The target was a type IV restriction endonuclease Mrr domain-containing protein from Clostridia, and the binder was an antibody Fv.

Target sequence: MGEVTRILAALKTVRPSPTCEEYDLHHLVAQALEKAGIPFTHEAHLEKGARIDFLAGTIGIEVKKRAARATIMKQIGRYLDSASVSCLIVATRHGVDLPAKLHGKPVYTVCLSRNWGIAI

Starting design: VH: EVQLVESGGGLVQPGGSLRLSCVASGFTFSDYGFNWVRQAPGKGLEWLSYIDDDSRDIYYADSVKGRFTISRDNAKNSMYLQMNSLRAEDTAVYYCVRDLPLETELTEEDTEDSWGQGTLVTVSS VL: DIVMTQSPLSLPVTPGEPASISCRSSQSFGPTLAKFIDWYLQKPGQSPQLLIYLLSKRASGVPDRFSGSGSGTDFTLKISRVEAEDVGVYYCMQAYDNPTFGQGTRLEIK

A model of the two together, with the target as the first chain:
Amino acid sequence: MGEVTRILAALKTVRPSPTCEEYDLHHLVAQALEKAGIPFTHEAHLEKGARIDFLAGTIGIEVKKRAARATIMKQIGRYLDSASVSCLIVATRHGVDLPAKLHGKPVYTVCLSRNWGIAI
Amino acid sequence: EVQLVESGGGLVQPGGSLRLSCVASGFTFSDYGFNWVRQAPGKGLEWLSYIDDDSRDIYYADSVKGRFTISRDNAKNSMYLQMNSLRAEDTAVYYCVRDLPLETELTEEDTEDSWGQGTLVTVSS
Amino acid sequence: DIVMTQSPLSLPVTPGEPASISCRSSQSFGPTLAKFIDWYLQKPGQSPQLLIYLLSKRASGVPDRFSGSGSGTDFTLKISRVEAEDVGVYYCMQAYDNPTFGQGTRLEIK
């Protein structure tokens, strides 16, 4: 969908400082989505007590300072099992290597620190 | 150098409680998640629990879920394991382990040896 | 839970010769997911230490005689030339779901 492309473009404008904590990243992402005119729910509730950082329509967005090695696939699998989520964007400070599809739904990744290399 | 020091192990009766602590130094504690891993005498390794850098994502092995609680205090560079309803099968050396982040490019510091020395918990009548 | 099964469980090796440790998972991994395989060494009297992460990458300070590989359900740690300091118990681990370790392979000098 073109909406995923719009969200990815908005996320590429986020420029986190080296000292940003995860909650600071949430604010920067919210600001980027608002500036792009993308409606969203922050801390959206899903089935079985799951809560995803952002939900824009059916596009889930999870924002992490660092992705957990031990449990990341379980976490994102749980989000993708929700009927409310058609695909997932995982935005991390540093690059991660996740499968492009999980549980039959697309997974996208964004490396937020790489955004500093993009002209403003 | 990364250092992780566990404490709080000891002898406890079945049904009792114990709280383990792990104090970290030599790195930015708040940048990392942490695990508890145990090793029963003469046995292999068993992962128990994970907590991420801001305590938003917490996971437990089925063997300890509902009895053990992981927590952290970033201001004190410390992680904890509250163990309740202890059983003889919980007898083990308990290790504090700094999580290896899931990045495509890790620094040398990120991959440095990151296990504590362990603390022994003995659950015995 | 994903079960990791190591073989052999005991591995006597002559110094200077190669060694190979197999780890098999109860669940098949595609190429991207196979990257969630780590290897640890526990030397006698010590805590475990990371050797290999993300299937094939060496941790800090690990000599290049150690290599990891694999796909599907089958993963391998290779030591090109065993040295006396390599004695200990080797564990594979998957981090795709809640982490689980293999039962360990004891490497000994014969």

The site centred on two stretches of the target. One ran from Lys65 to Lys74, a basic loop leading into a helix that carried Ile72 and Met73. The other was the loop from His94 to Pro99. Numbering is sequential along each chain and follows no antibody scheme. Antibody residues are marked heavy-chain or light-chain, and all others belong to the target. Every structure, and every gain, loss or unchanged result, was computed rather than measured.

## Candidate 1

The first edit was light-chain Ile37Met, at a residue that only grazed the target's Arg69. The modelled interaction stayed about the same, and the starting design remained the running best. The methionine could not be placed reliably, but so marginal a position probably had little influence.

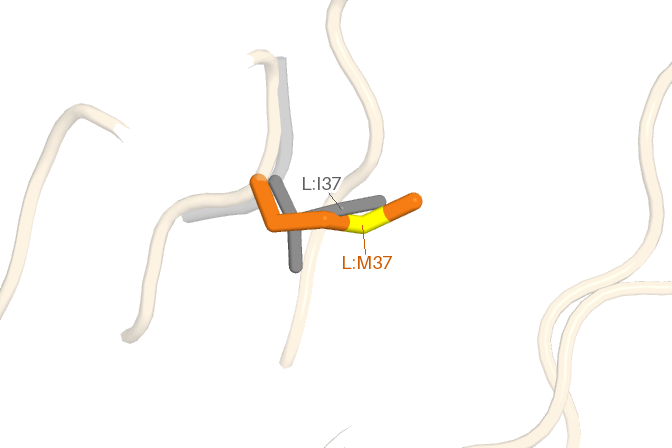
Light-chain Ile37Met, with the old side chain gray and the new one orange; target residues, blue in the close-ups, are too distant to appear here. Only one of the repeated predictions is pictured each time, with dashes for its possible hydrogen bonds; a bond that most other predictions lack is treated as absent in the text.

## Candidate 2

Heavy-chain Pro101Arg/Asp110Gln replaced a proline that rested against Arg66 and an aspartate that formed a salt bridge with it. The pair weakened the modelled interaction and was dropped. No dependable structure emerged. Adding a positive charge and removing a negative one beside an arginine was plausibly unfavorable, though the two effects could not be separated.

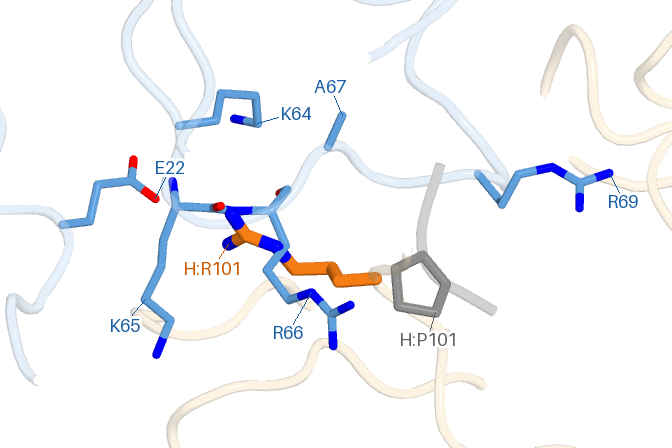
Heavy-chain Pro101Arg, overlaid on the earlier design's pose, near target Lys65, Arg66 and Arg69.

## Candidate 3

Next came heavy-chain Leu102Ile/Glu103Leu. The original leucine shared a backbone hydrogen bond with Ala67 and lay against Ala67, Arg69 and Ile72, while the glutamate paired with Arg66 and touched His94. The modelled interaction got weaker, so the starting design stood. The new contacts were uncertain. Losing an acidic partner for Arg66 was one likely cost, and isoleucine, which branches next to the backbone, may also have fitted poorly.

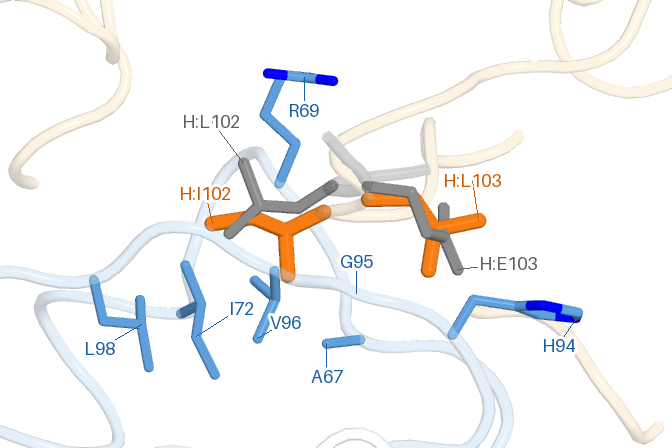
Heavy-chain Leu102Ile/Glu103Leu with target Ala67, Arg69, Ile72 and His94.

## Candidate 4

Heavy-chain Glu103Asp shortened the acid that met Arg66 and His94 by one methylene group. This strengthened the modelled interaction, and the candidate became the running best. Aspartate kept both contacts, while neighboring heavy-chain Thr104 gained a hydrogen bond to the Val96 backbone and lost its contact with Asp97. The shorter side chain may have let the loop settle against the target's backbone without giving up the salt bridge.

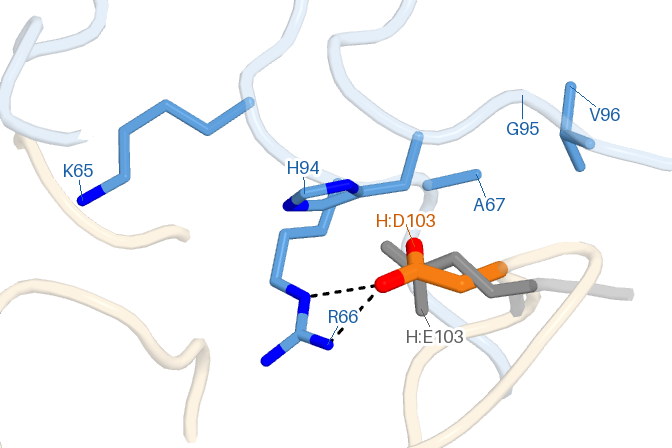
Heavy-chain Glu103Asp among target Arg66, Ala67, His94 and Val96.

## Candidate 5

Heavy-chain Asp99Tyr was combined with light-chain Phe36Glu. The aspartate had touched Ala68 and hydrogen-bonded to the backbone of Arg69 and Ala70, and the phenylalanine had leaned on Met73. The modelled interaction became much weaker, and neither edit was kept. With no trustworthy pose, the cause could only be inferred. A carboxylate would be a poor partner for hydrophobic Met73, and the tyrosine may have contributed too.

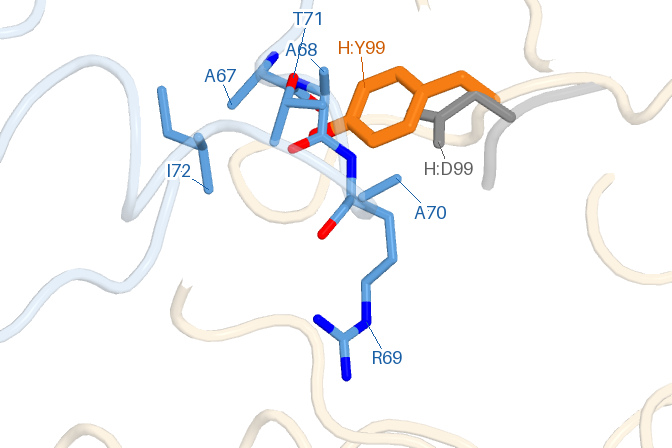
Heavy-chain Asp99Tyr, superimposed on the earlier design's pose, beside target Ala68, Arg69 and Ala70.

## Candidate 6

Heavy-chain Arg56Lys/Asp99Glu/Asp103Glu preserved every charge. The arginine had formed salt bridges with the target's Glu43 and Asp53, close to the like-charged Arg51. The first aspartate had held the backbone of Arg69 and Ala70, and the second had contacted Arg66 and His94. A weaker modelled interaction left candidate 4 as the running best. The geometry could not be predicted with confidence, but undoing the favorable shortening at heavy-chain position 103 was a reasonable suspect.

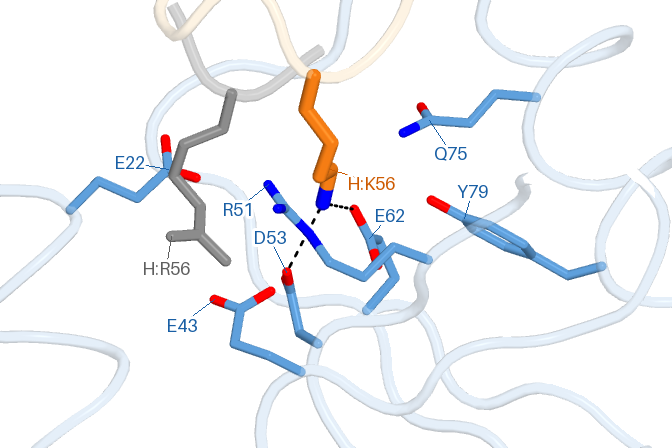
Heavy-chain Arg56Lys with target Glu22, Glu43, Arg51 and Asp53.

## Candidate 7

Heavy-chain Asp110Glu lengthened another acid paired with Arg66. The modelled interaction was essentially unchanged, and the aspartate was retained. Glutamate made the same salt bridge, while heavy-chain Thr104 traded its hydrogen bond to Val96 for a packing contact. Either acid apparently reached the flexible arginine from here.

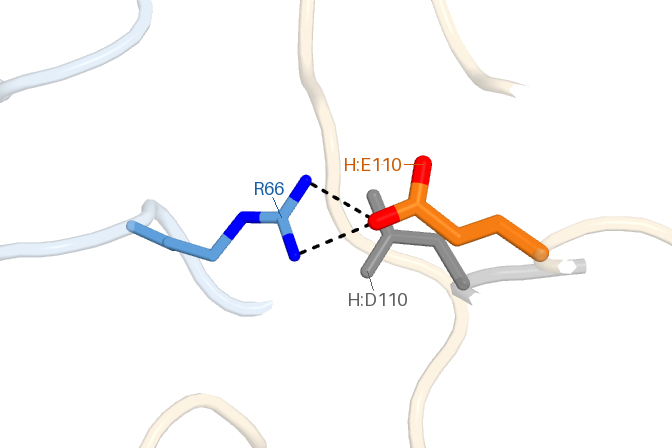
Heavy-chain Asp110Glu beside target Arg66.

## Candidate 8

Heavy-chain Asp99Phe put an aromatic ring in place of the aspartate that touched Ala68 and bonded to the backbone of Arg69 and Ala70. The modelled interaction got stronger, making this the running best.

The ring only brushed Arg69 and Ala70, so its own contacts did not explain the gain. Elsewhere, heavy-chain Tyr32 came to rest on Arg66, and heavy-chain Asp52 and Asp53 no longer sat close to the target's Glu22 and Glu21, respectively. Heavy-chain Asp53 also lost a salt bridge to Lys65. A shift that eased repulsion between acids may have outweighed the lost bonds. The result also suggested that bulk at this position was not enough to explain candidate 5.

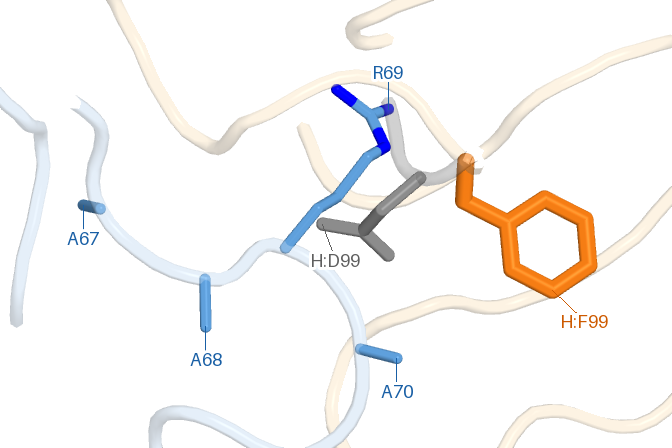
Heavy-chain Asp99Phe next to target Ala67, Ala68, Arg69 and Ala70.

## Candidate 9

Heavy-chain Phe99Glu/Leu102Phe came with light-chain Thr32Val. The outgoing phenylalanine had skimmed Arg69 and Ala70, the leucine had contacted Ala67, Arg69 and Val96, and the threonine had lain across Asp97, Leu98 and Pro99. Together the edits gave a stronger modelled interaction, and all three were carried forward.

Glutamate restored the hydrogen bonds to the backbone of Arg69 and Ala70 and pressed against Ala68 and Arg69. The other two new residues kept their predecessors' partners. Heavy-chain Leu100 gained packing against Arg69, and heavy-chain Pro101 a backbone hydrogen bond to it. Closer enclosure of that arginine may have helped, but no edit could be credited alone, especially as the same glutamate had appeared in candidate 6.

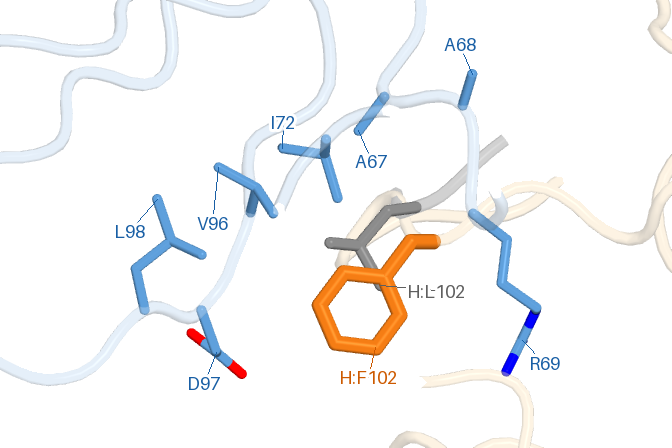
Heavy-chain Leu102Phe among target Ala67, Arg69, Ile72 and Val96.

## Candidate 10

Light-chain Tyr96Met replaced a ring that sat against Met73. The modelled interaction weakened sharply, and the tyrosine stayed. No reliable pose was obtained. Since this was a lone edit, it suggested that a broad, rigid ring gave support that a flexible hydrophobic chain could not.

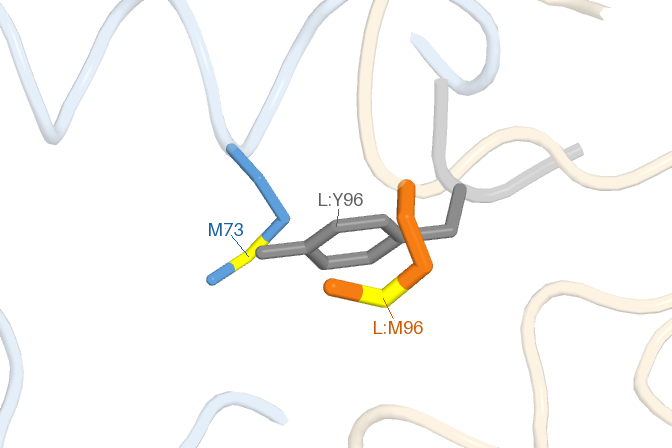
Light-chain Tyr96Met beside target Met73.

## Candidate 11

The edits were heavy-chain Arg56Asn/Phe102Leu/Thr104Tyr. By now the arginine merely sat near the like-charged Arg51. The phenylalanine contacted Ala67, Arg69 and Val96, and the threonine hydrogen-bonded to the backbone of Gly95 and Val96. Compared with candidate 9, the modelled interaction was weaker, and the set was discarded.

Asparagine found no lasting partner, and leucine kept the same neighbors as phenylalanine. Tyrosine reached Asp97 and hydrogen-bonded to Arg114, but lacked the bond to Val96, and heavy-chain Glu105 lost its backbone bond to His94. Looser pairing along this target loop may have cost more than the new contacts returned.

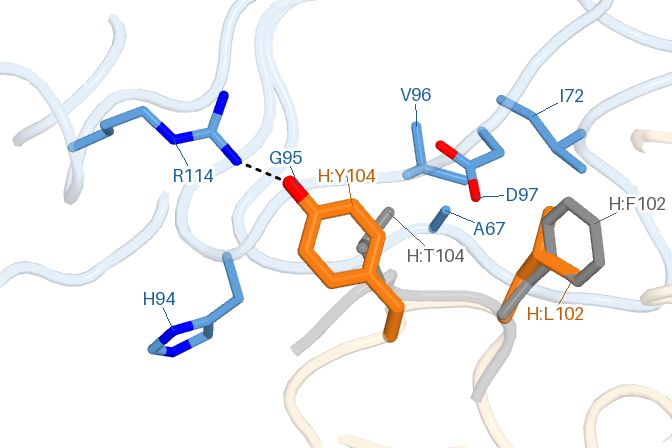
Heavy-chain Phe102Leu/Thr104Tyr with target Ala67, His94, Gly95, Val96 and Arg114.

## Candidate 12

Heavy-chain Asp113Asn was paired with light-chain Ala95Ser. The aspartate had no consistent target contact, and the alanine touched Arg69. The modelled interaction grew stronger, and this candidate took over as the running best. Serine kept the packing and added a hydrogen bond to Arg69, while heavy-chain Tyr59 picked up Ala70. The new hydroxyl offered the simplest explanation, although the asparagine, still without a steady partner, could have acted indirectly.

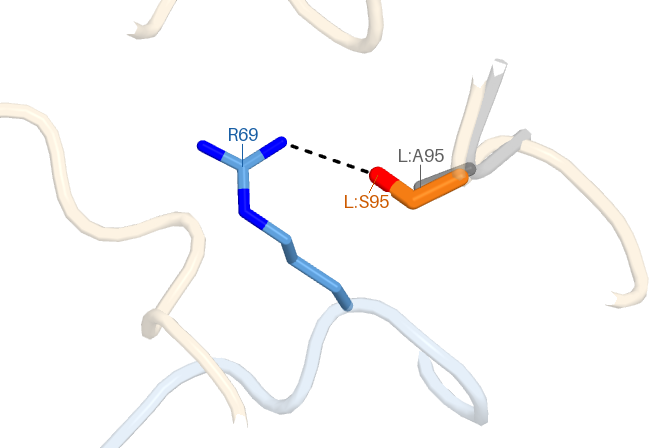
Light-chain Ala95Ser next to target Arg69.

## Candidate 13

Heavy-chain Glu99Asp/Asp103Glu was joined by light-chain Val32Ser. The glutamate had engaged Ala68, Arg69 and Ala70. The aspartate had nestled against Arg66, Ala67 and His94 and bonded to the Ala67 backbone, and the valine had covered Asp97 through Pro99. The modelled interaction came out far weaker, so candidate 12 stood.

The shortened acid kept its hydrogen bonds but lost Ala68. The lengthened one formed a salt bridge with Arg66 but lost Ala67, and serine reached only Pro99. Heavy-chain Leu100 also lost a backbone hydrogen bond to Arg69. As the charges were unchanged, poorer fit was the likely cause.

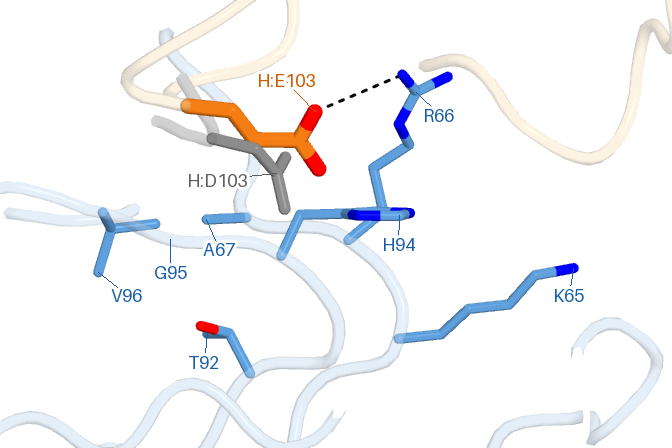
Heavy-chain Asp103Glu among target Arg66, Ala67, His94 and Gly95.

## Candidate 14

Heavy-chain Tyr32Asp/Glu105Gly was tried with light-chain Ser95Leu. The tyrosine had packed against and hydrogen-bonded to Arg66, the glutamate had shared a backbone bond with His94, and the serine had bonded to Arg69. The result was a much weaker modelled interaction, and none of the edits was kept.

Aspartate formed a salt bridge with Arg66, glycine scarcely reached His94, and leucine touched Arg69 and Ala70 without a hydrogen bond. Arg69 also lost packing from heavy-chain Glu99 and its bond to heavy-chain Leu100. Crowding around Arg69 and a more flexible loop may have outweighed the added charge pair.

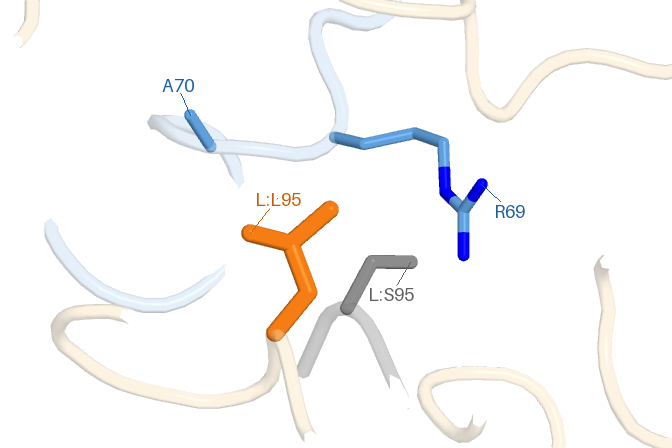
Light-chain Ser95Leu beside target Arg69 and Ala70.

## The resulting design

Candidate 12 was the best overall, with a modelled interaction far stronger than that of the starting design. It carried heavy-chain Asp99Glu/Leu102Phe/Glu103Asp/Asp113Asn and light-chain Thr32Val/Ala95Ser, and its interface was predicted with confidence.

Final design: VH: EVQLVESGGGLVQPGGSLRLSCVASGFTFSDYGFNWVRQAPGKGLEWLSYIDDDSRDIYYADSVKGRFTISRDNAKNSMYLQMNSLRAEDTAVYYCVRELPFDTELTEEDTENSWGQGTLVTVSS VL: DIVMTQSPLSLPVTPGEPASISCRSSQSFGPVLAKFIDWYLQKPGQSPQLLIYLLSKRASGVPDRFSGSGSGTDFTLKISRVEAEDVGVYYCMQSYDNPTFGQGTRLEIK

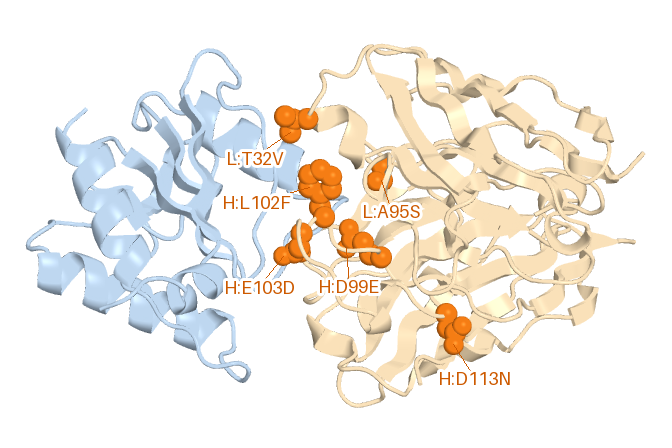
The whole final complex, with the target pale blue, the binder pale orange and side chains that differ from the start as orange spheres.

The predictions favored a binder that closely surrounded Arg69. Light-chain Asp38 supplied a salt bridge, light-chain Ser95 a small hydrogen-bonding group and heavy-chain Phe102 a hydrophobic face, while heavy-chain Glu99 held the target's backbone. Around Arg66, they favored a short acid at heavy-chain position 103 and accepted either acid at heavy-chain position 110, with heavy-chain Tyr32 alongside.

Met73 was met by aromatic light-chain Phe36 and Tyr96, with the clearer evidence for the tyrosine. The second target loop paired with the backbone of heavy-chain Thr104 and Glu105 and was covered by the compact, hydrophobic light-chain Val32.

The predictions argued against removing the rings beside Met73, stripping acids from around Arg66, putting bulk at light-chain position 95 or loosening the backbone pairing, though most of these warnings came from combined edits. Even on this basic surface, preserving charge or adding a salt bridge was not enough when close fit was lost.